# Shaping a nanobody against a plant hydrolase

The target is an AB hydrolase-1 domain-containing protein from a flowering plant (Mesangiospermae), possibly just one domain of it. The binder is a 113-residue nanobody.

Target sequence: MVKRKDLATAMNARIVGSGKETIVLAHGFGGDQSVWDKVLPDLAACHRVLLFDWCFSGAVKDPTLYDPVRYSSYDAFVEDLISILDEMKLTSTVFVGHSMSGMIGCIASVRRPDLFGRLVLVGPSPR

Starting design: QVQLVESGGGLVQPGRSLRLSCAASGYTLEFGFLAWYRQAPGKQRELVASITPSGRTYYADSVKGRFTISRDNGKNTVYLQMNSLKPEDTAVYYCNVMLENYWGQGTQVTVSS

Every structure and outcome here is a computed prediction, and none has been tested in the laboratory. Residues are numbered sequentially along each chain, without antibody numbering.

In the starting design, CDR1 rests Y27 and F31 on target P126, while F33 meets an aromatic cluster of target F29, F56, Y66 and F77. CDR2 lies along the target's stretch from F56 to P68, where binder S54 and R56 hydrogen-bond to the backbone. In CDR3, L99 sits among target F29, S72, S73, Y74 and F77, and E100 and Y102 hydrogen-bond to target Y74 and R127, respectively.

Each mutant is built on and compared with the reference, the best design so far. Mutated positions always belong to the binder.

## 1. Positions 27, 52 and 102

What happens with Y to Q at position 27, T to Y at 52 and Y to E at 102? The old residues touch target P126, the F56/Y66 pair and R127, respectively.

Prediction: The calculation strongly disfavors this mutant and finds no reliable pose. Losing two aromatic rings could be responsible, as could crowding at 52.

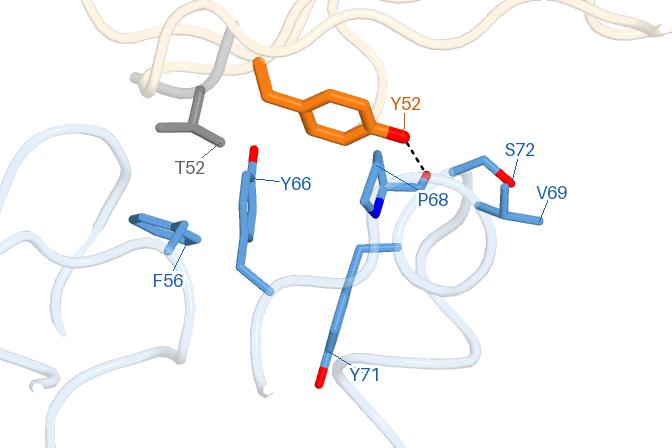
T to Y at position 52 near target F56 and Y66, with the old side chain gray, the new one orange and the target blue. Only one of the repeated predictions is pictured each time, with dashes for its possible hydrogen bonds; the text goes by what most predictions agree on, which may be fewer bonds.

## 2. Positions 52 and 101

How does T to V at position 52 fare, alongside N to D at 101? T52 lies against target F56 and Y66; N101 has no lasting contact.

Prediction: The mutant comes out ahead and becomes the reference. V52 keeps the same partners, and D101 stays off the target. Binder F31 now meets target F29, which L99 leaves, and Y27 and Y102 lean on target R127. Trading a hydroxyl for a methyl plausibly suits the aromatic surroundings, though D101 may contribute indirectly.

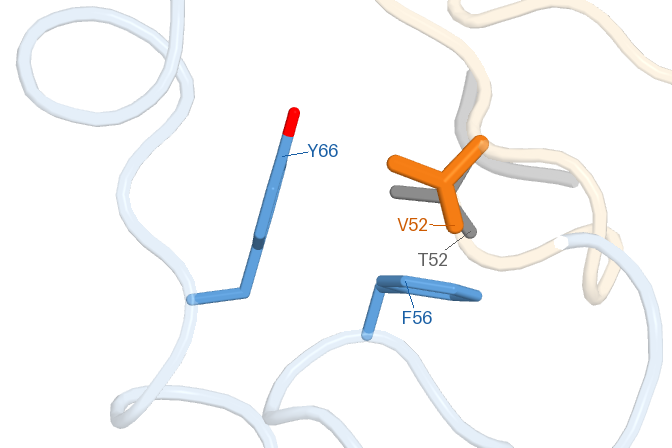
T to V at position 52, beside target F56 and Y66.

## 3. Positions 31 and 33

What about F to D at position 31 with F to I at 33? F31 touches target F29, and F33 now contacts target F56, Y66, F77 and M100.

Prediction: This pair falls far behind, with no dependable pose. A carboxylate near a hydrophobic patch may be costly, but the two effects cannot be separated here.

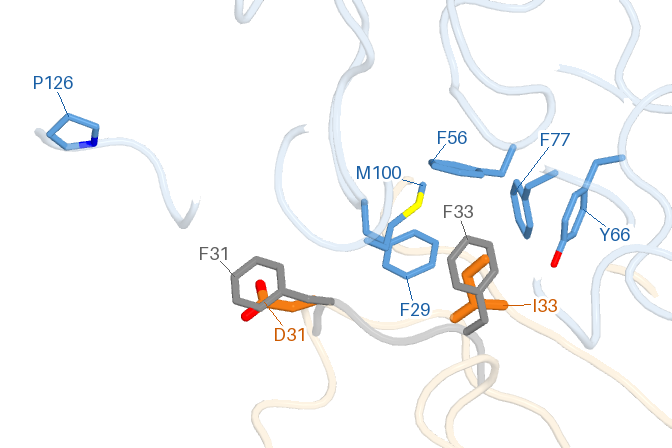
F to D at position 31 and F to I at 33, with target F29, F56, Y66 and F77.

## 4. Positions 52, 58 and 98

Where do V to T at position 52, Y to W at 58 and M to R at 98 lead? V52 touches target F56 and Y66, and M98 target P68 and S72. Y58 lies on target Y66 and P68 and hydrogen-bonds to the P63 backbone.

Prediction: The mutant is disfavored. R98 adds a hydrogen bond to the target P68 backbone, W58 retains only P68, and F31 leaves target F29. Restoring threonine may undo the earlier gain; the added bond does not rescue the combination.

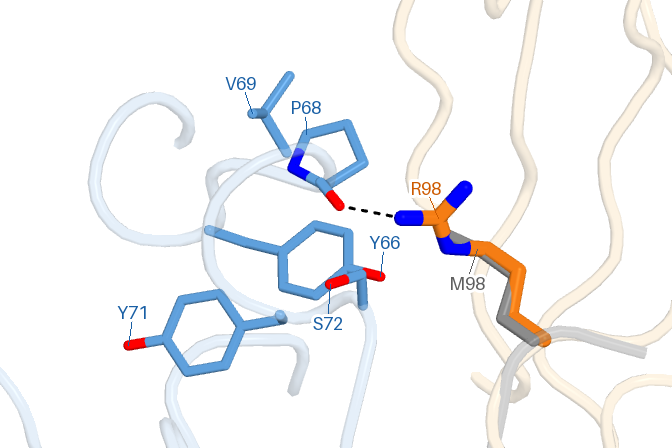
M to R at position 98, near target P68 and S72.

## 5. Position 31

What does F to D at position 31 do alone? The phenylalanine rests on target F29.

Prediction: It is heavily disfavored. D31 only grazes F29, V52 loses target F56, and the hydrogen bonds from Y58 and Y102 disappear. An acid here seems to unsettle the wider interface, and could by itself account for mutant 3.

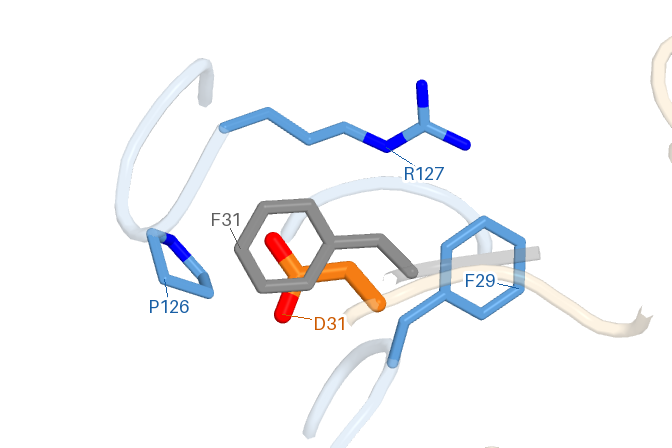
F to D at position 31, with target F29, P126 and R127.

## 6. Positions 27, 100 and 102

How does the design respond to Y to E at position 27, E to D at 100 and Y to N at 102? All three old residues touch target R127, Y102 with a hydrogen bond, and Y27 also covers target P126.

Prediction: The mutant lands far behind, without a trustworthy pose. Acids near an arginine might pair with it, but perhaps cannot replace the packing of two tyrosines.

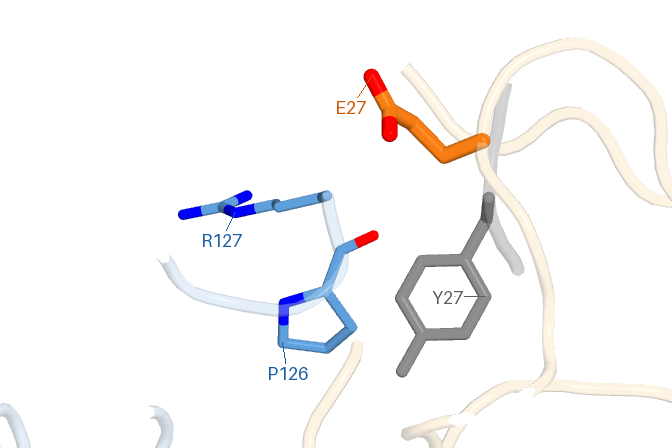
Y to E at position 27, overlaid on the reference pose beside target P126 and R127.

## 7. Positions 33 and 98

What follows from F to L at position 33 and M to W at 98? F33 sits against target F56, Y66, F77 and M100, and M98 against target P68 and S72.

Prediction: The calculation strongly disfavors the pair and settles on no clear pose. Rigid, bulky tryptophan may not fit where flexible methionine does, though neither mutation is isolated.

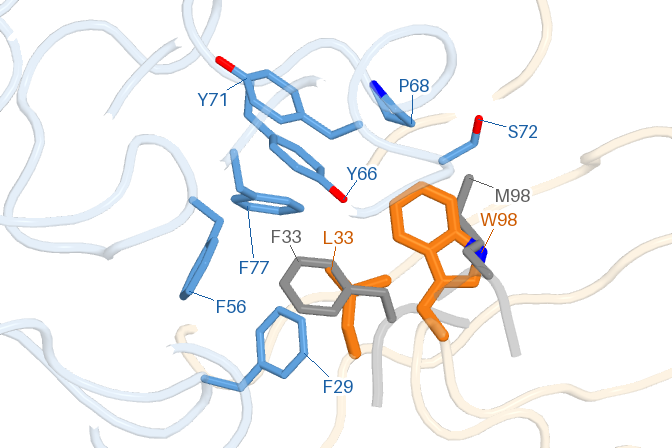
F to L at position 33 and M to W at 98, near target F56, Y66, P68 and S72.

## 8. Positions 54 and 58

What of S to A at position 54 with Y to W at 58? S54 hydrogen-bonds to the backbone of target F56 and Y58 to that of P63, while its ring meets target Y66 and P68.

Prediction: This mutant comes out behind. Both bonds go: A54 merely brushes target F56 and G58, and W58 holds only P68. F31 also slips off target F29. These losses together may explain the decline.

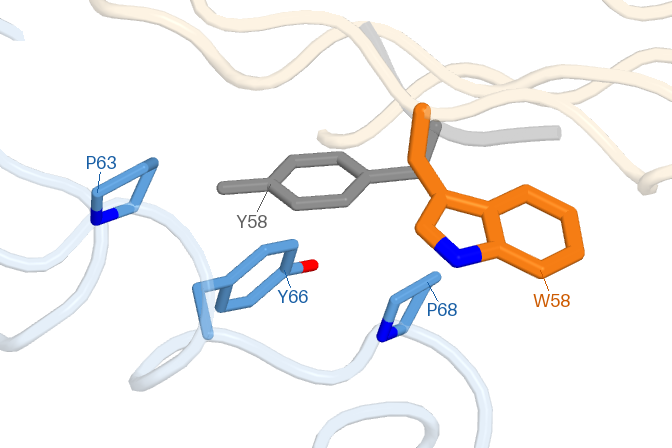
Y to W at position 58, with target P63, Y66 and P68.

## 9. Positions 31, 33 and 58

How do F to L at position 31, F to M at 33 and Y to K at 58 fare together? F31 touches target F29; F33 target F56, Y66, F77 and M100; and Y58 target P63, Y66 and P68.

Prediction: They are disfavored by a wide margin. L31 moves to target P126, and M33 gains F29 but loses F56 and M100. K58 keeps the backbone bond to P63 but leaves Y66. Removing three rings at once may loosen the fit too much.

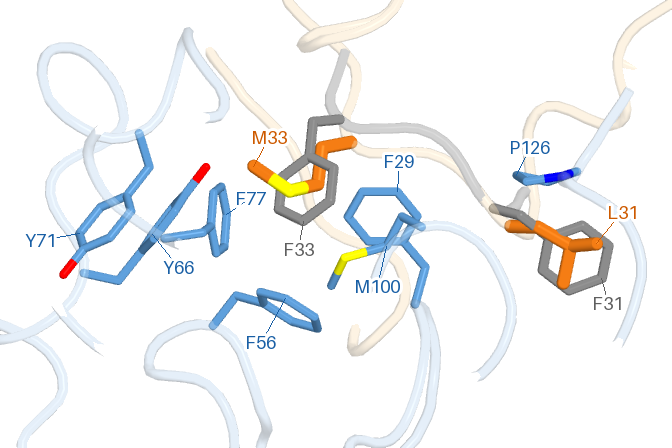
F to L at position 31 and F to M at 33, with target F29, F56, Y66 and P126.

## 10. Positions 31 and 99

And F to L at position 31 with L to V at 99? F31 contacts target F29, and L99 target S73, Y74 and F77.

Prediction: The mutant trails the reference. L31 again shifts to target P126. V99 keeps leucine's partners, adds F29 and forms a backbone hydrogen bond with target S72, while Y58 loses its bond to P63. These mixed changes offer no clear explanation.

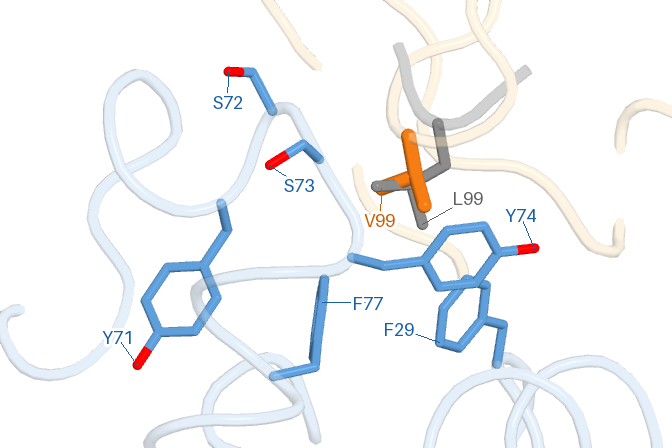
L to V at position 99, among target F29, S72, S73, Y74 and F77.

## 11. Positions 33, 98 and 100

What comes of F to I at position 33, M to T at 98 and E to I at 100? F33 touches target F56, Y66, F77 and M100; M98 target P68 and S72; and E100 target R127.

Prediction: The calculation favors this mutant, making it the reference. I33 meets target F29, F56 and Y66, T98 hardly touches the target, and I100 rests on target M100. Binder L47 gains target V69 and S50 gains P68, while F31 moves to G30 and S54 loses its hydrogen bond. Smaller side chains and a hydrophobic residue at 100 may allow closer seating, but no single mutation can be credited.

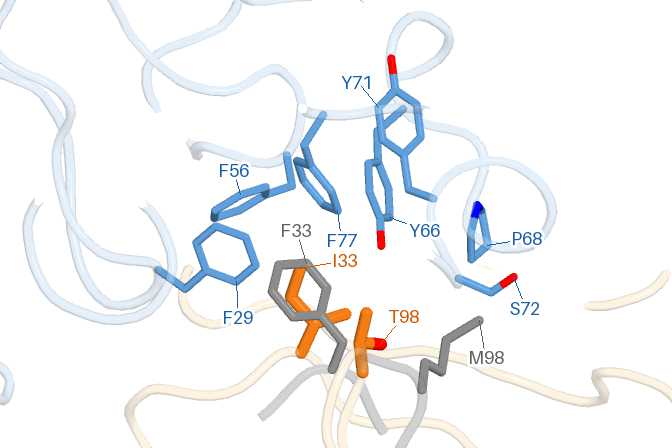
F to I at position 33 and M to T at 98, near target F29, F56, Y66 and Y71.

## 12. Positions 31 and 99

What happens with F to W at position 31 and L to Y at 99? F31 lies on target G30, and L99 is now surrounded by target F29, S73, Y74, F77 and M100.

Prediction: The pair comes out far behind, and no reliable pose emerges. Both side chains grow, and crowding seems likeliest at the enclosed position 99.

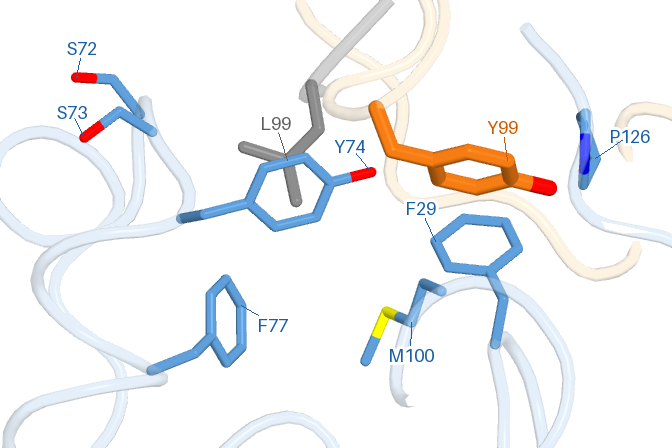
L to Y at position 99, with target F29, Y74, F77 and M100.

## 13. Positions 58, 99 and 100

How about Y to S at position 58, L to I at 99 and I to Y at 100? Y58 contacts target P63, Y66 and P68, L99 fills the pocket by target Y74 and F77, and I100 touches target M100.

Prediction: This combination is strongly disfavored, its pose uncertain. The lost ring at 58, altered branching at 99 or added bulk at 100 could each be responsible.

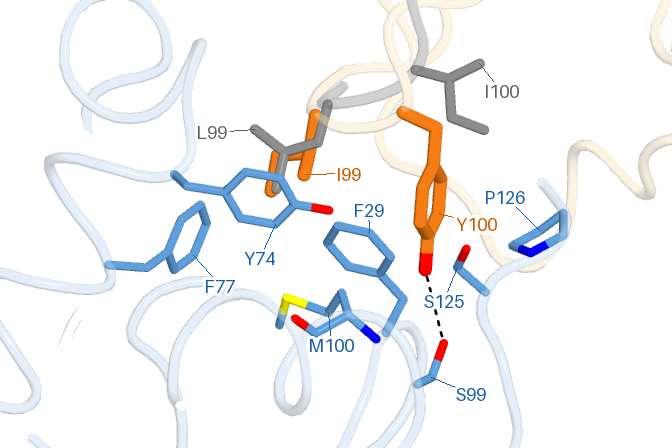
L to I at position 99 and I to Y at 100, near target Y74, F77, M100 and P126.

## 14. Position 31

What does F to K at position 31 do? The ring currently rests on target G30.

Prediction: The mutant comes out about level, and the reference stays. K31 only skims target F29 and G30, so a ring appears dispensable here. The contrast with aspartate may reflect charge, lysine's longer hydrocarbon stem or the changed reference.

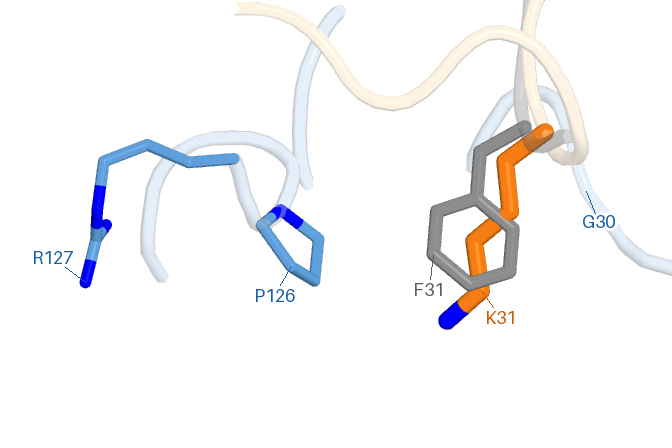
F to K at position 31, with target G30, P126 and R127.

## 15. Position 58

How does Y to W at position 58 fare alone? Y58 lies on target Y66 and P68 and hydrogen-bonds to the P63 backbone.

Prediction: It is neither favored nor disfavored, and is not kept. W58 gives up P63 and Y66 but touches target P68 and V69, which may compensate. Mutants 4 and 8 may therefore owe their decline to their other mutations or to the earlier reference.

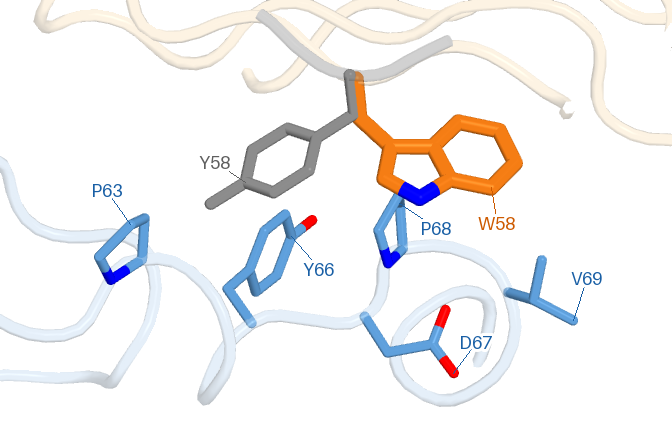
Y to W at position 58, beside target Y66, P68 and V69.

## 16. Position 58

And Y to F at position 58? This removes the hydroxyl from the residue that bonds to target P63 and covers Y66 and P68.

Prediction: The calculation sees little difference, so tyrosine remains. F58 keeps both packing partners without the hydrogen bond, suggesting that the ring matters more than the hydroxyl.

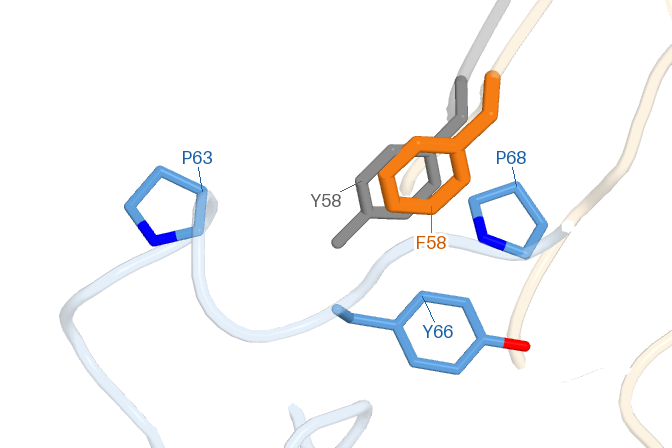
Y to F at position 58, with target P63, Y66 and P68.

## 17. Position 33

What does I to L at position 33 bring? I33 touches target F29, F56 and Y66.

Prediction: Leucine comes out ahead, and the mutant becomes the reference. L33 keeps those partners and adds target F77. Branching farther from the backbone probably lets it reach deeper into the cluster. Its showing in mutant 7 thus likely reflects W98 or the different surroundings.

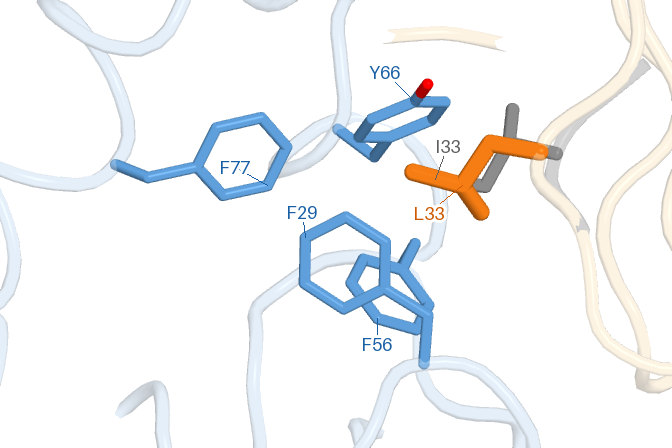
I to L at position 33, among target F29, F56, Y66 and F77.

## 18. Positions 27, 50 and 56

Where do Y to F at position 27, S to F at 50 and R to Y at 56 lead? Y27 touches target P126 and S50 target P68; binder R56 lies on target P63 and hydrogen-bonds to the V60 backbone.

Prediction: The mutant falls well behind, by a large margin and with no dependable pose. Phenylalanine may overfill the space at 50, and tyrosine may not reproduce arginine's backbone bond.

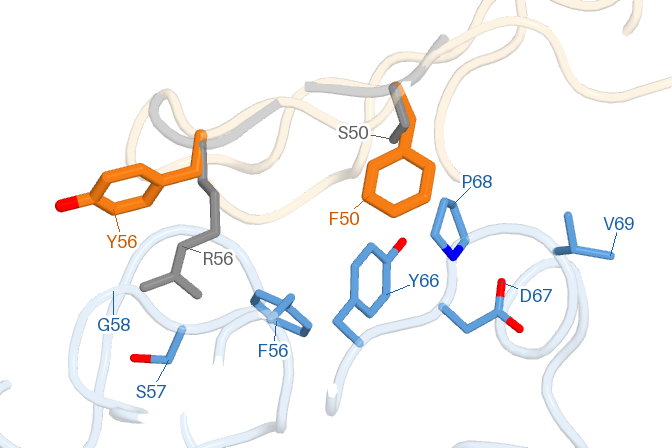
S to F at position 50 and R to Y at 56, overlaid on the reference pose near target F56, Y66 and P68.

## 19. Positions 33, 58 and 99

What about L to S at position 33, Y to L at 58 and L to F at 99? Both leucines touch target F29 and F77, among other residues, and Y58 contacts target P63, Y66 and P68.

Prediction: The calculation strongly disfavors this mutant and cannot place it with confidence. Serine probably leaves the aromatic cluster unfilled, and the other mutations may add to the cost.

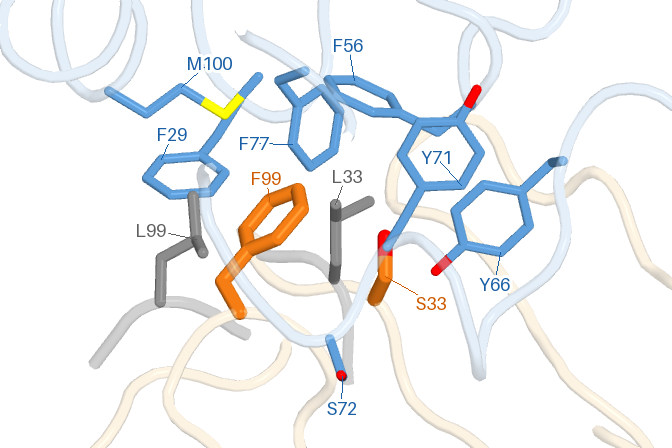
L to S at position 33 and L to F at 99, with target F29, F56, Y66 and F77.

## What this target wants

The best design is mutant 17, which comes out far ahead of the start, with a confidently predicted interface. It carries F to L at position 33, T to V at 52, M to T at 98, E to I at 100 and N to D at 101.

Final design: QVQLVESGGGLVQPGRSLRLSCAASGYTLEFGLLAWYRQAPGKQRELVASIVPSGRTYYADSVKGRFTISRDNGKNTVYLQMNSLKPEDTAVYYCNVTLIDYWGQGTQVTVSS

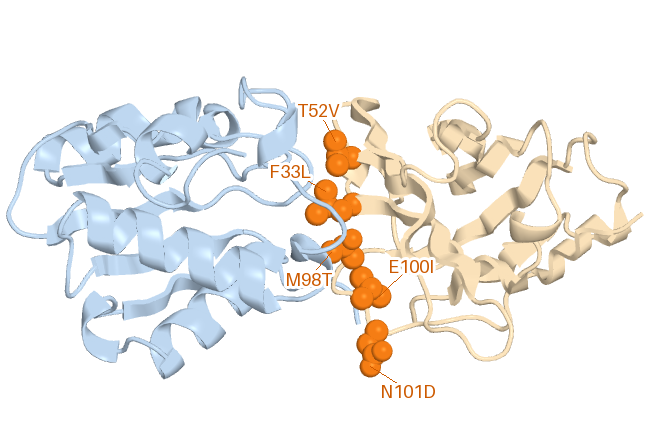
The final complex, with the target pale blue, the binder pale orange and the side chains that differ from the start as orange spheres.

The predictions favor medium-sized aliphatic side chains against the target's aromatic core. Binder L33 meets target F29, F56, Y66 and F77, V52 covers F56 and Y66, and L99 fills the pocket by Y74 and F77. Small T98 and hydrophobic I100, which touches target M100 and P126, accompany this arrangement. Only leucine at 33 is shown to help on its own.

At the rim, the predictions favor an aromatic ring at 58 over target P68, with Y, F and W about equal. The best design also retains Y27 on target P126, small S50 by P68 and R56 bonded to the target V60 backbone. Position 31 accepts F or K.

The clearest thing to avoid is aspartate at 31. Bulky residues at 50, 52 and 98, serine at 33, non-aromatic residues at 58 and any replacement tried for L99 appear only in disfavored combinations, so those warnings are less certain.